# Nanobody designs against UPF0342 protein LOT_0200

The target is UPF0342 protein LOT_0200 from Lentilactobacillus.

Target sequence: MNEKMTATTNQLQAELIASDEFTEIQAAYEELKKNLDDYKVFNDFQHAQQNLQQKQMQGVQPTQEEIQNIQAIAGKMRDSKPISELMTKEKALSQLLSDINETVTKPISDLYKS

Starting nanobody, numbered sequentially along the chain: QVQLVESGGGLVQAGDSLRVSCAGSGFIVEIYILGWFRQAPGKEREFVASINFMDDTNYADSVRGRFTISRDNAESMMYLQMNSLKPEDTAVYYCAARRGIFLLLISESDVDYWGQGTQVTVSS

Predicted starting complex, target first:
Amino acid sequence: MNEKMTATTNQLQAELIASDEFTEIQAAYEELKKNLDDYKVFNDFQHAQQNLQQKQMQGVQPTQEEIQNIQAIAGKMRDSKPISELMTKEKALSQLLSDINETVTKPISDLYKS
Amino acid sequence: QVQLVESGGGLVQAGDSLRVSCAGSGFIVEIYILGWFRQAPGKEREFVASINFMDDTNYADSVRGRFTISRDNAESMMYLQMNSLKPEDTAVYYCAARRGIFLLLISESDVDYWGQGTQVTVSS
């Protein structure tokens, strides 16, 4: 990436960091971390999903107990206000990133229009 | 083994509605980020819609307002309701699932599980 592209990309990153979407998800994540039980549920969910993916890669079916465990963790996630707030802010940030990507890639999409 | 299987594709006329379905393992349908991708002849596979376990949804701009993603945990099914179909919607439609809880955006490289696809053809 040339110096001009690097400079423009660094400016875009600065604007992203300053955006409401980024500052709000950052604040929501810090709030989640203060709620230790909810933060543990959040991490347990990610670990449980990683374990299920690993078993899939090995051709191993998860046990009924493993399935029930991740379903129970998912229920706790749904009941957690800090986690729900974080996911709401993630949706807003995801939309901003989608808008940026669409703008940047539009000339490429237009090139292949017939 | 964990499988995602699409059904409900077919030939319809422009302006028609069609619902495609994806059957999967109950825990995947309930807890993973689920999505639909499509691939038109000669094109790259593109994102269509996604839904997470909280029922938050995201849509590609080309389908927003016309397509609706949903899921039914009791039946272990995900659906894509496609209204006001256009010839440009002609594609093979793939269901997809990925682990995680962040970012409703699903790039093709992030997908953990793919279906085999179902053909949707929209004639003018």

All structures and effects described here come from computational prediction, not measurement.

## The CDR2 and CDR3 loops

The first design pairs N58D in CDR2 with Y113W in CDR3, where neither original residue makes a lasting contact. Introducing both is predicted to keep the binder's affinity about the same, so neither is retained. Asp58 forms a salt bridge with the target's Lys91, while Trp113 stays unengaged. An exposed ion pair may gain little over leaving both charges in water.

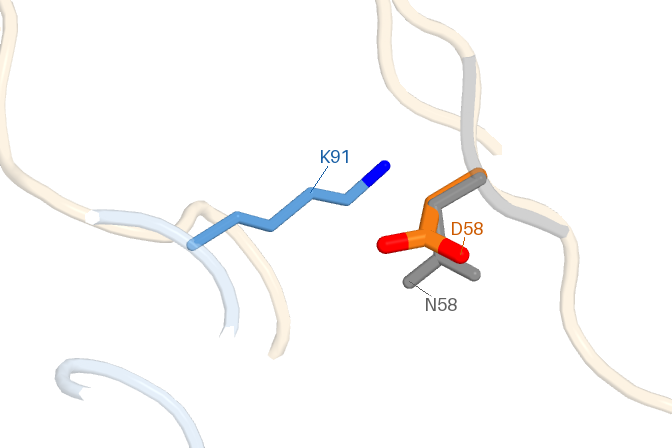
N58D beside the target's Lys91, with the old binder overlaid on the new pose, the old side chain gray, the new one orange and target residues blue. Here and below, any dashes link polar atoms that lie close in one sampled model; the text goes by what most predictions agree on, which may be fewer bonds.

T57A shortens a CDR2 threonine that only grazes the target's Lys91. The swap leaves the modelled hold on the target much as it was and is set aside. Ala57 hydrogen-bonds to Lys91 through the backbone, while the binder's Phe53 loses the target's Met87. The threonine side chain appears dispensable.

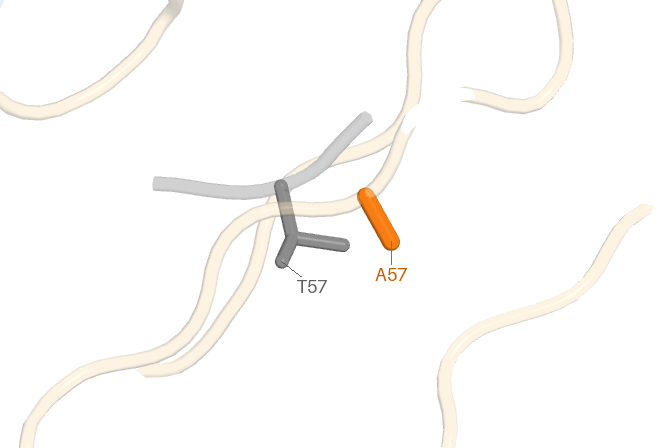
T57A, with no target residue near enough to be drawn.

R99Q removes the charge from a CDR3 residue that rests against the target's Gln53. Adding it should make little difference to predicted binding, and the starting sequence remains the working design. Gln99 keeps the same partner, suggesting that this contact does not need a positive charge.

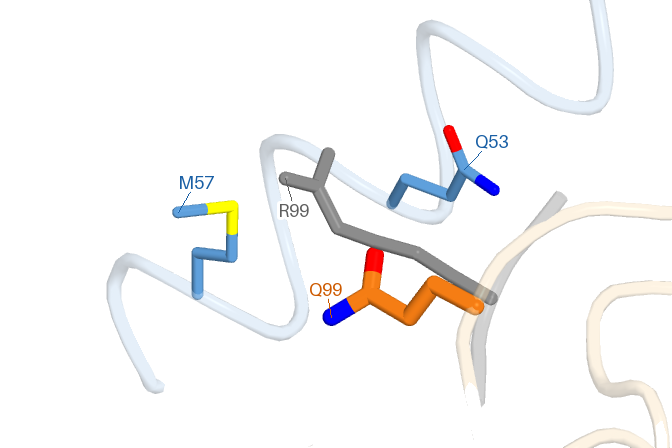
R99Q with the target's Gln53 and Met57, the old binder overlaid on the new pose.

N58E puts a longer, acidic side chain in place of the unengaged CDR2 asparagine. The binder is predicted to keep roughly its original affinity, and the swap is dropped. Glu58 lies along the target's Lys91 and forms a salt bridge with it. As with aspartate, pairing with this lysine brings no evident benefit.

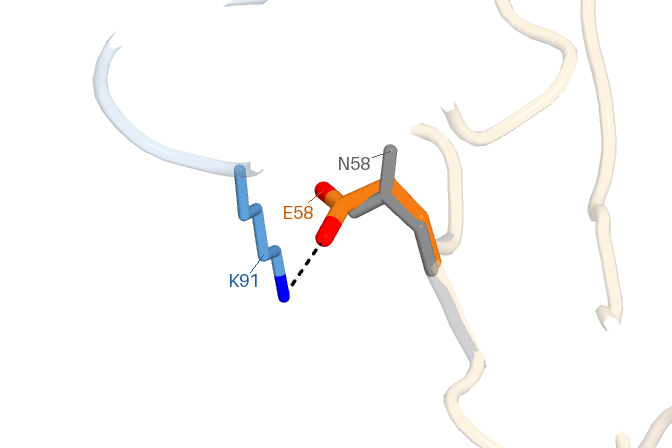
N58E with the target's Lys91, the old binder overlaid on the new pose.

D112S replaces a CDR3 aspartate that has no stable partner on the target. It leaves the computed hold about as it was and is not kept. Ser112 finds no partner either, which probably explains why the lost charge matters so little in this pose.

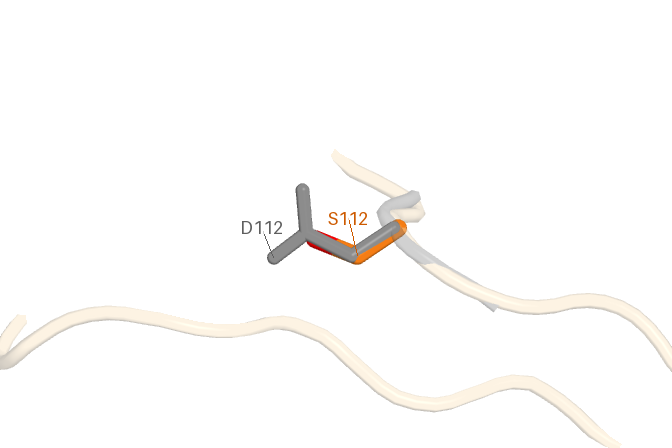
D112S, with the old binder overlaid on the new pose and no target residue close enough to show.

L105F enlarges a CDR3 leucine that makes no consistent contact in the starting complex. Adding it is expected to make binding no different overall, so leucine stays. Phe105 reaches the target's Leu97, Ser98 and Asn101. This patch is partly polar, and covering it with a ring may cost as much as it returns.

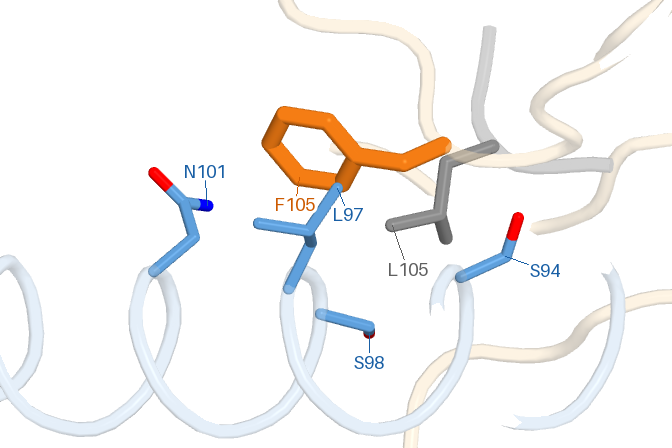
L105F with the target's Ser94, Leu97, Ser98 and Asn101.

## The CDR1 and CDR2 contact surface

N58I replaces the unengaged CDR2 asparagine with a branched hydrophobic residue. Introducing it raises the predicted affinity, and this becomes the working design. Ile58 sits against the target's Ser94 and Gln95. Nearby, the binder's Tyr59 and Asp61 gain backbone hydrogen bonds to the target's Gln95 and Glu102, respectively, although Asp61 also nears the like-charged Asp99 of the target. Isoleucine likely seats this edge of the binder against the helix in a way the acidic residues do not.

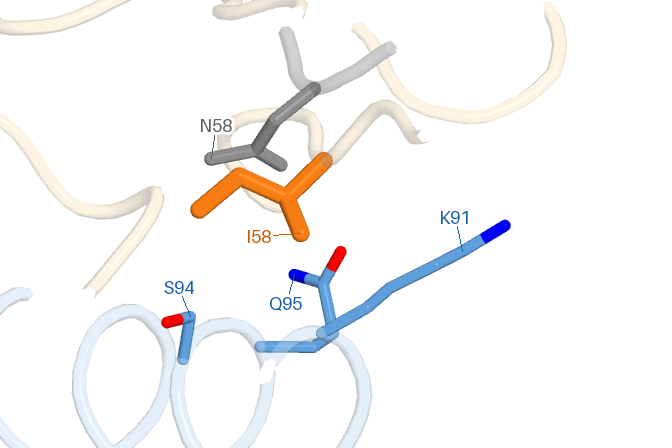
N58I with the target's Lys91, Ser94 and Gln95.

I28V trims a CDR1 isoleucine that now leans on the target's Pro62 and Ile67. The modelled hold stays about as it was, and the working design is unchanged. Val28 only brushes those residues and the target's Leu52 and Ile70, so close packing from this position seems to contribute little.

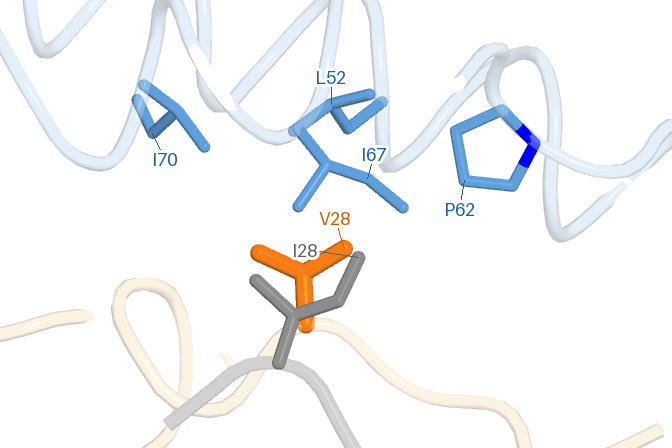
I28V with the target's Leu52, Pro62, Ile67 and Ile70.

D56I exchanges a CDR2 aspartate in slight contact with the target's Met87 and Lys91 for a hydrophobic residue. Adding it should make predicted binding weaker, and it is discarded. Ile56 fits more closely against both residues, but in CDR1 the binder's Ile28, Glu30 and Ile31 lose packing while other contacts form. That rearrangement, or the removal of a negative charge near Lys91, may outweigh the local gain.

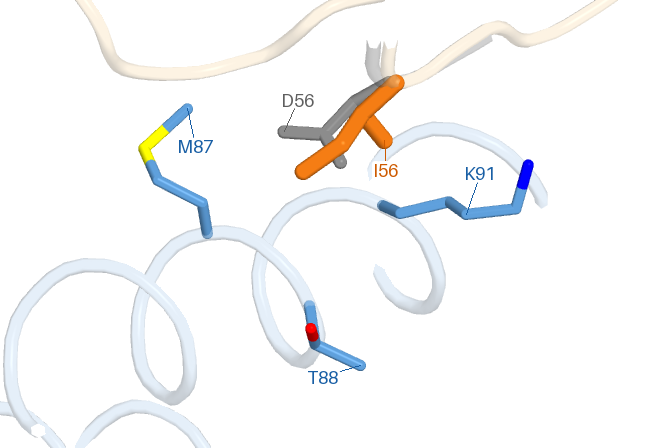
D56I with the target's Met87, Thr88 and Lys91.

M54W enlarges a CDR2 methionine lying against the target's Arg78, Ser84 and Met87. Introducing tryptophan lowers the predicted affinity, so methionine stays. Trp54 keeps those partners and adds Met77 and Ile83, while the binder's Ile28 and Glu30 come away from the target's Ile67 and Ala74. The rigid ring may displace CDR1 where a flexible methionine can adapt.

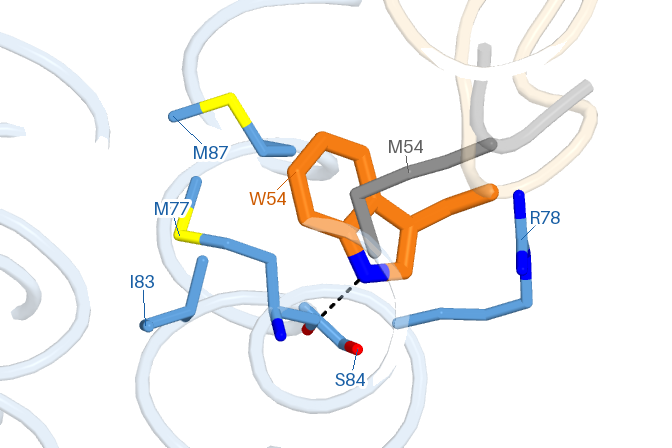
M54W with the target's Met77, Arg78, Ile83, Ser84 and Met87.

## Across the three binding loops

G100A adds a methyl group to a CDR3 glycine that just reaches the target's Gln49. It leaves the modelled hold looser and is not carried forward. Ala100 only skims the target's Gln49 and Gln53, and the binder's neighboring Ile101 loses the target's Met87. The loop may need glycine's small size or backbone freedom here.

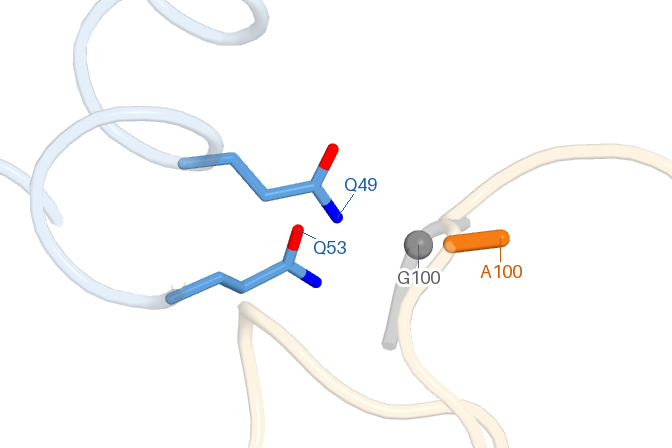
G100A with the target's Gln49 and Gln53.

The next design combines F53I and I58Y in CDR2. Phe53 contacts the target's Ala74, Met77, Arg78 and Met87, with a backbone hydrogen bond to Arg78, while Ile58 covers Ser94 and Gln95. Adding the pair is expected to make binding weaker, and both are dropped. The pose shifts, leaving Ile53 against the target's Phe45 and Met77 and Tyr58 against Gln95 alone. Losing the broad aromatic contact at 53 is a plausible cause, but the two effects cannot be separated.

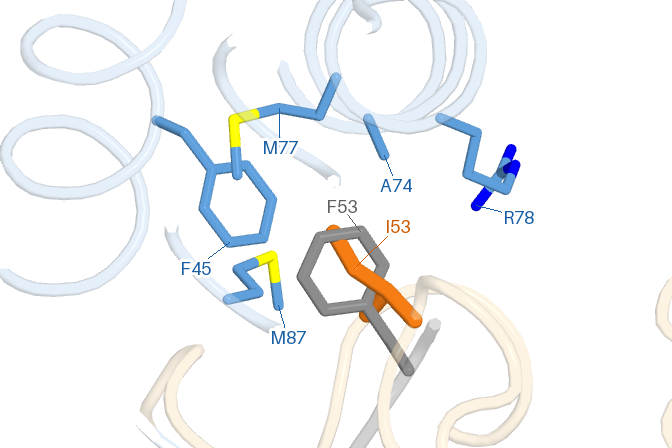
F53I with the target's Phe45, Ala74, Met77, Arg78 and Met87.

I31A and G100K shrink a CDR1 isoleucine that touches the target's Gln49 and Leu52 and lengthen the CDR3 glycine beside Gln49. Together they lower the predicted affinity, and neither is kept. Ala31 has only a backbone hydrogen bond to Gln49, and Lys100 finds no lasting partner. The binder's Ile101 again loses the target's Met87, as with G100A, though reduced packing at 31 could also be responsible.

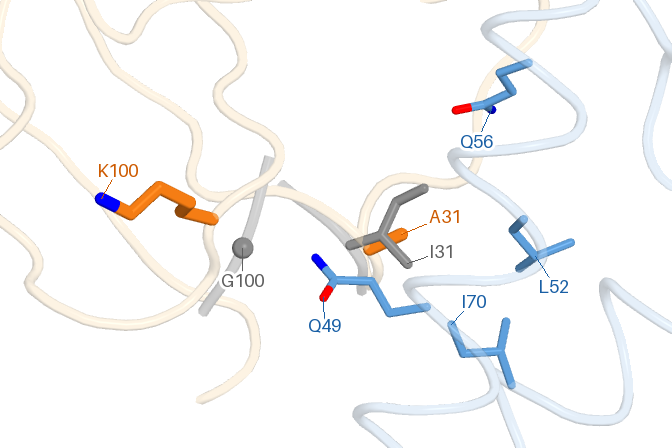
I31A and G100K with the target's Gln49, Leu52, Gln56 and Ile70.

L104T places a small polar residue in CDR3, where leucine lies against the target's Lys91 and makes a backbone hydrogen bond to Ser94. The swap leaves the computed hold looser, so leucine is retained. Thr104 has neither contact and instead bonds through the backbone to the target's Glu90. Threonine probably cannot replace the nonpolar surface that leucine presents to this helix.

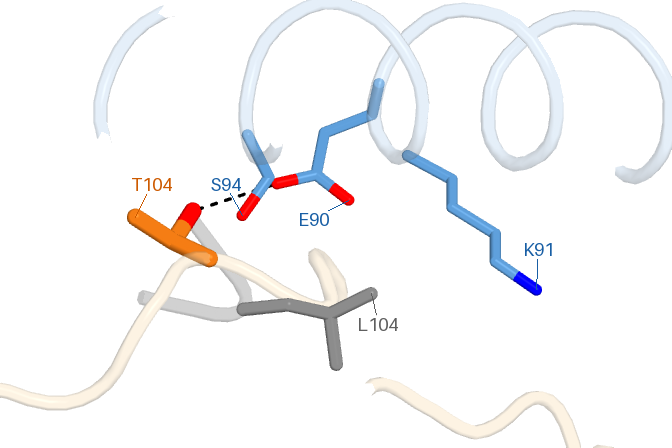
L104T with the target's Glu90, Lys91 and Ser94.

## CDR3 and the adjoining CDR2 edge

T57A returns alongside R99L. In the working design, the binder's Thr57 grazes the target's Lys91 and its Arg99 rests on the target's Gln53. Adding both should make predicted binding tighter, and they join N58I in the working design. Each new residue keeps its predecessor's contact, and the binder's Asp61 is no longer close to the target's Asp99. Relief of that repulsion may help, as may a nonpolar side chain at 99, where glutamine made no difference. T57A alone was neutral, but only before N58I, so the credit stays with the pair.

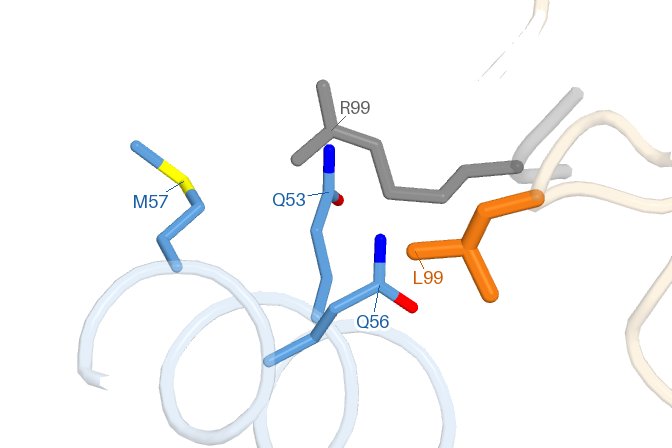
R99L with the target's Gln53, Gln56 and Met57.

L105G removes a CDR3 side chain that by now touches the target's Leu97 and Ser98. Introducing glycine raises the predicted affinity, and the swap enters the working design. Gly105 has no lasting contact of its own. In CDR1, Phe27 gains the target's Leu52 and Ile67 and Glu30 hydrogen-bonds to the target's Gln71, while some other packing is lost. Local contacts do not explain the gain, but a more flexible loop may let the binder settle better. Together with the neutral L105F, this suggests that bulk here offers little.

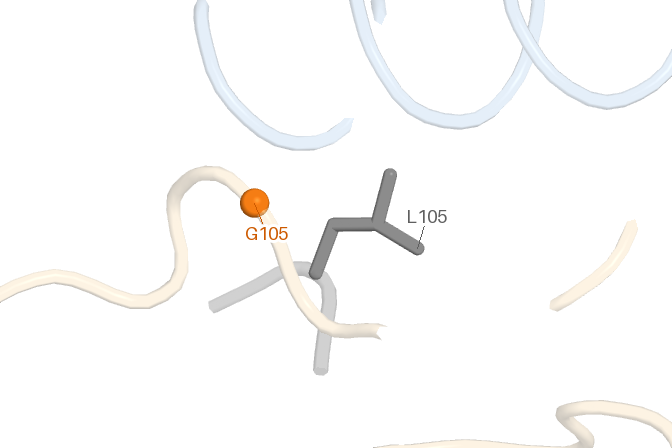
L105G, with the old binder overlaid on the new pose and no target residue within drawing range.

G100S alters the CDR3 glycine that now makes a backbone hydrogen bond to the target's Gln49. It leaves the modelled hold looser and is set aside. Ser100 only brushes Gln49, and the binder's Asp112 loses its hydrogen bond and packing with the target's Gln56. As with alanine, even a small side chain seems to disturb the loop.

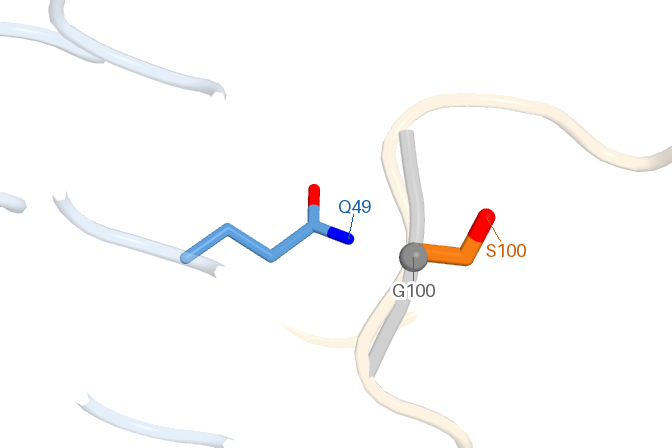
G100S with the target's Gln49.

G100D and I101T change that same Gln49-bonded glycine and the adjacent isoleucine, which spans the target's Phe45, Gln46, Gln49 and Met87. Adding both is expected to make binding far weaker, and neither is adopted. Asp100 loses the backbone bond. Thr101 keeps Phe45 and hydrogen-bonds to Gln49 but gives up Gln46 and Met87. A disturbed loop and a smaller hydrophobic contact may both contribute, although neither swap is tested alone.

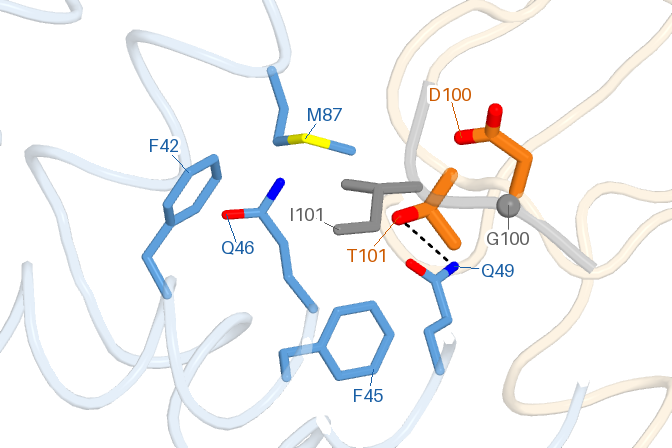
G100D and I101T with the target's Phe42, Phe45, Gln46, Gln49 and Met87.

## The complete interface

The best design carries T57A, N58I, R99L and L105G. It is predicted to bind far better than the starting nanobody, and its interface is modelled with confidence.

Final sequence: QVQLVESGGGLVQAGDSLRVSCAGSGFIVEIYILGWFRQAPGKEREFVASINFMDDAIYADSVRGRFTISRDNAESMMYLQMNSLKPEDTAVYYCAARLGIFLLGISESDVDYWGQGTQVTVSS

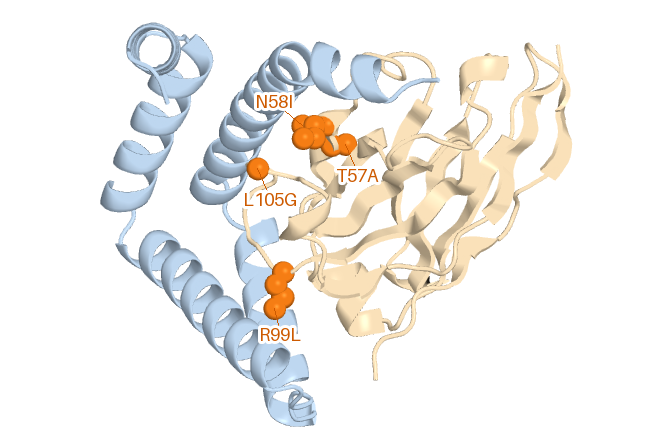
The whole final complex, with the target pale blue, the binder pale orange and side chains that differ from the start shown as orange spheres.

The predictions favor a binder that covers the target's hydrophobic helical surface around Phe42, Phe45, Met77 and Met87. The binder's aromatic Phe53 and Phe102, flexible Met54 and aliphatic Ile101 do this, while Leu104 lies along the target's Leu93, Ser94 and Leu97. In CDR1, Phe27 and Ile31 add nonpolar packing, and Glu30 forms a salt bridge with the target's Arg78, although not all of these roles are tested directly.

At the edges, the models favor isoleucine at binder position 58, against the target's Ser94 and Gln95, and leucine at 99 in combination with alanine at 57. They prefer aspartate to isoleucine at 56. They also prefer glycine at both 100 and 105, with Gly100 bonding through the backbone to the target's Gln49.

The predictions argue against every side chain tried at 100, tryptophan at 54 and threonine at 104. Smaller residues at 31, 53 and 101 also warrant caution, though each appears only in a paired swap. Salt bridges from position 58 to the target's Lys91 bring no predicted gain, and neither does extra bulk at 105.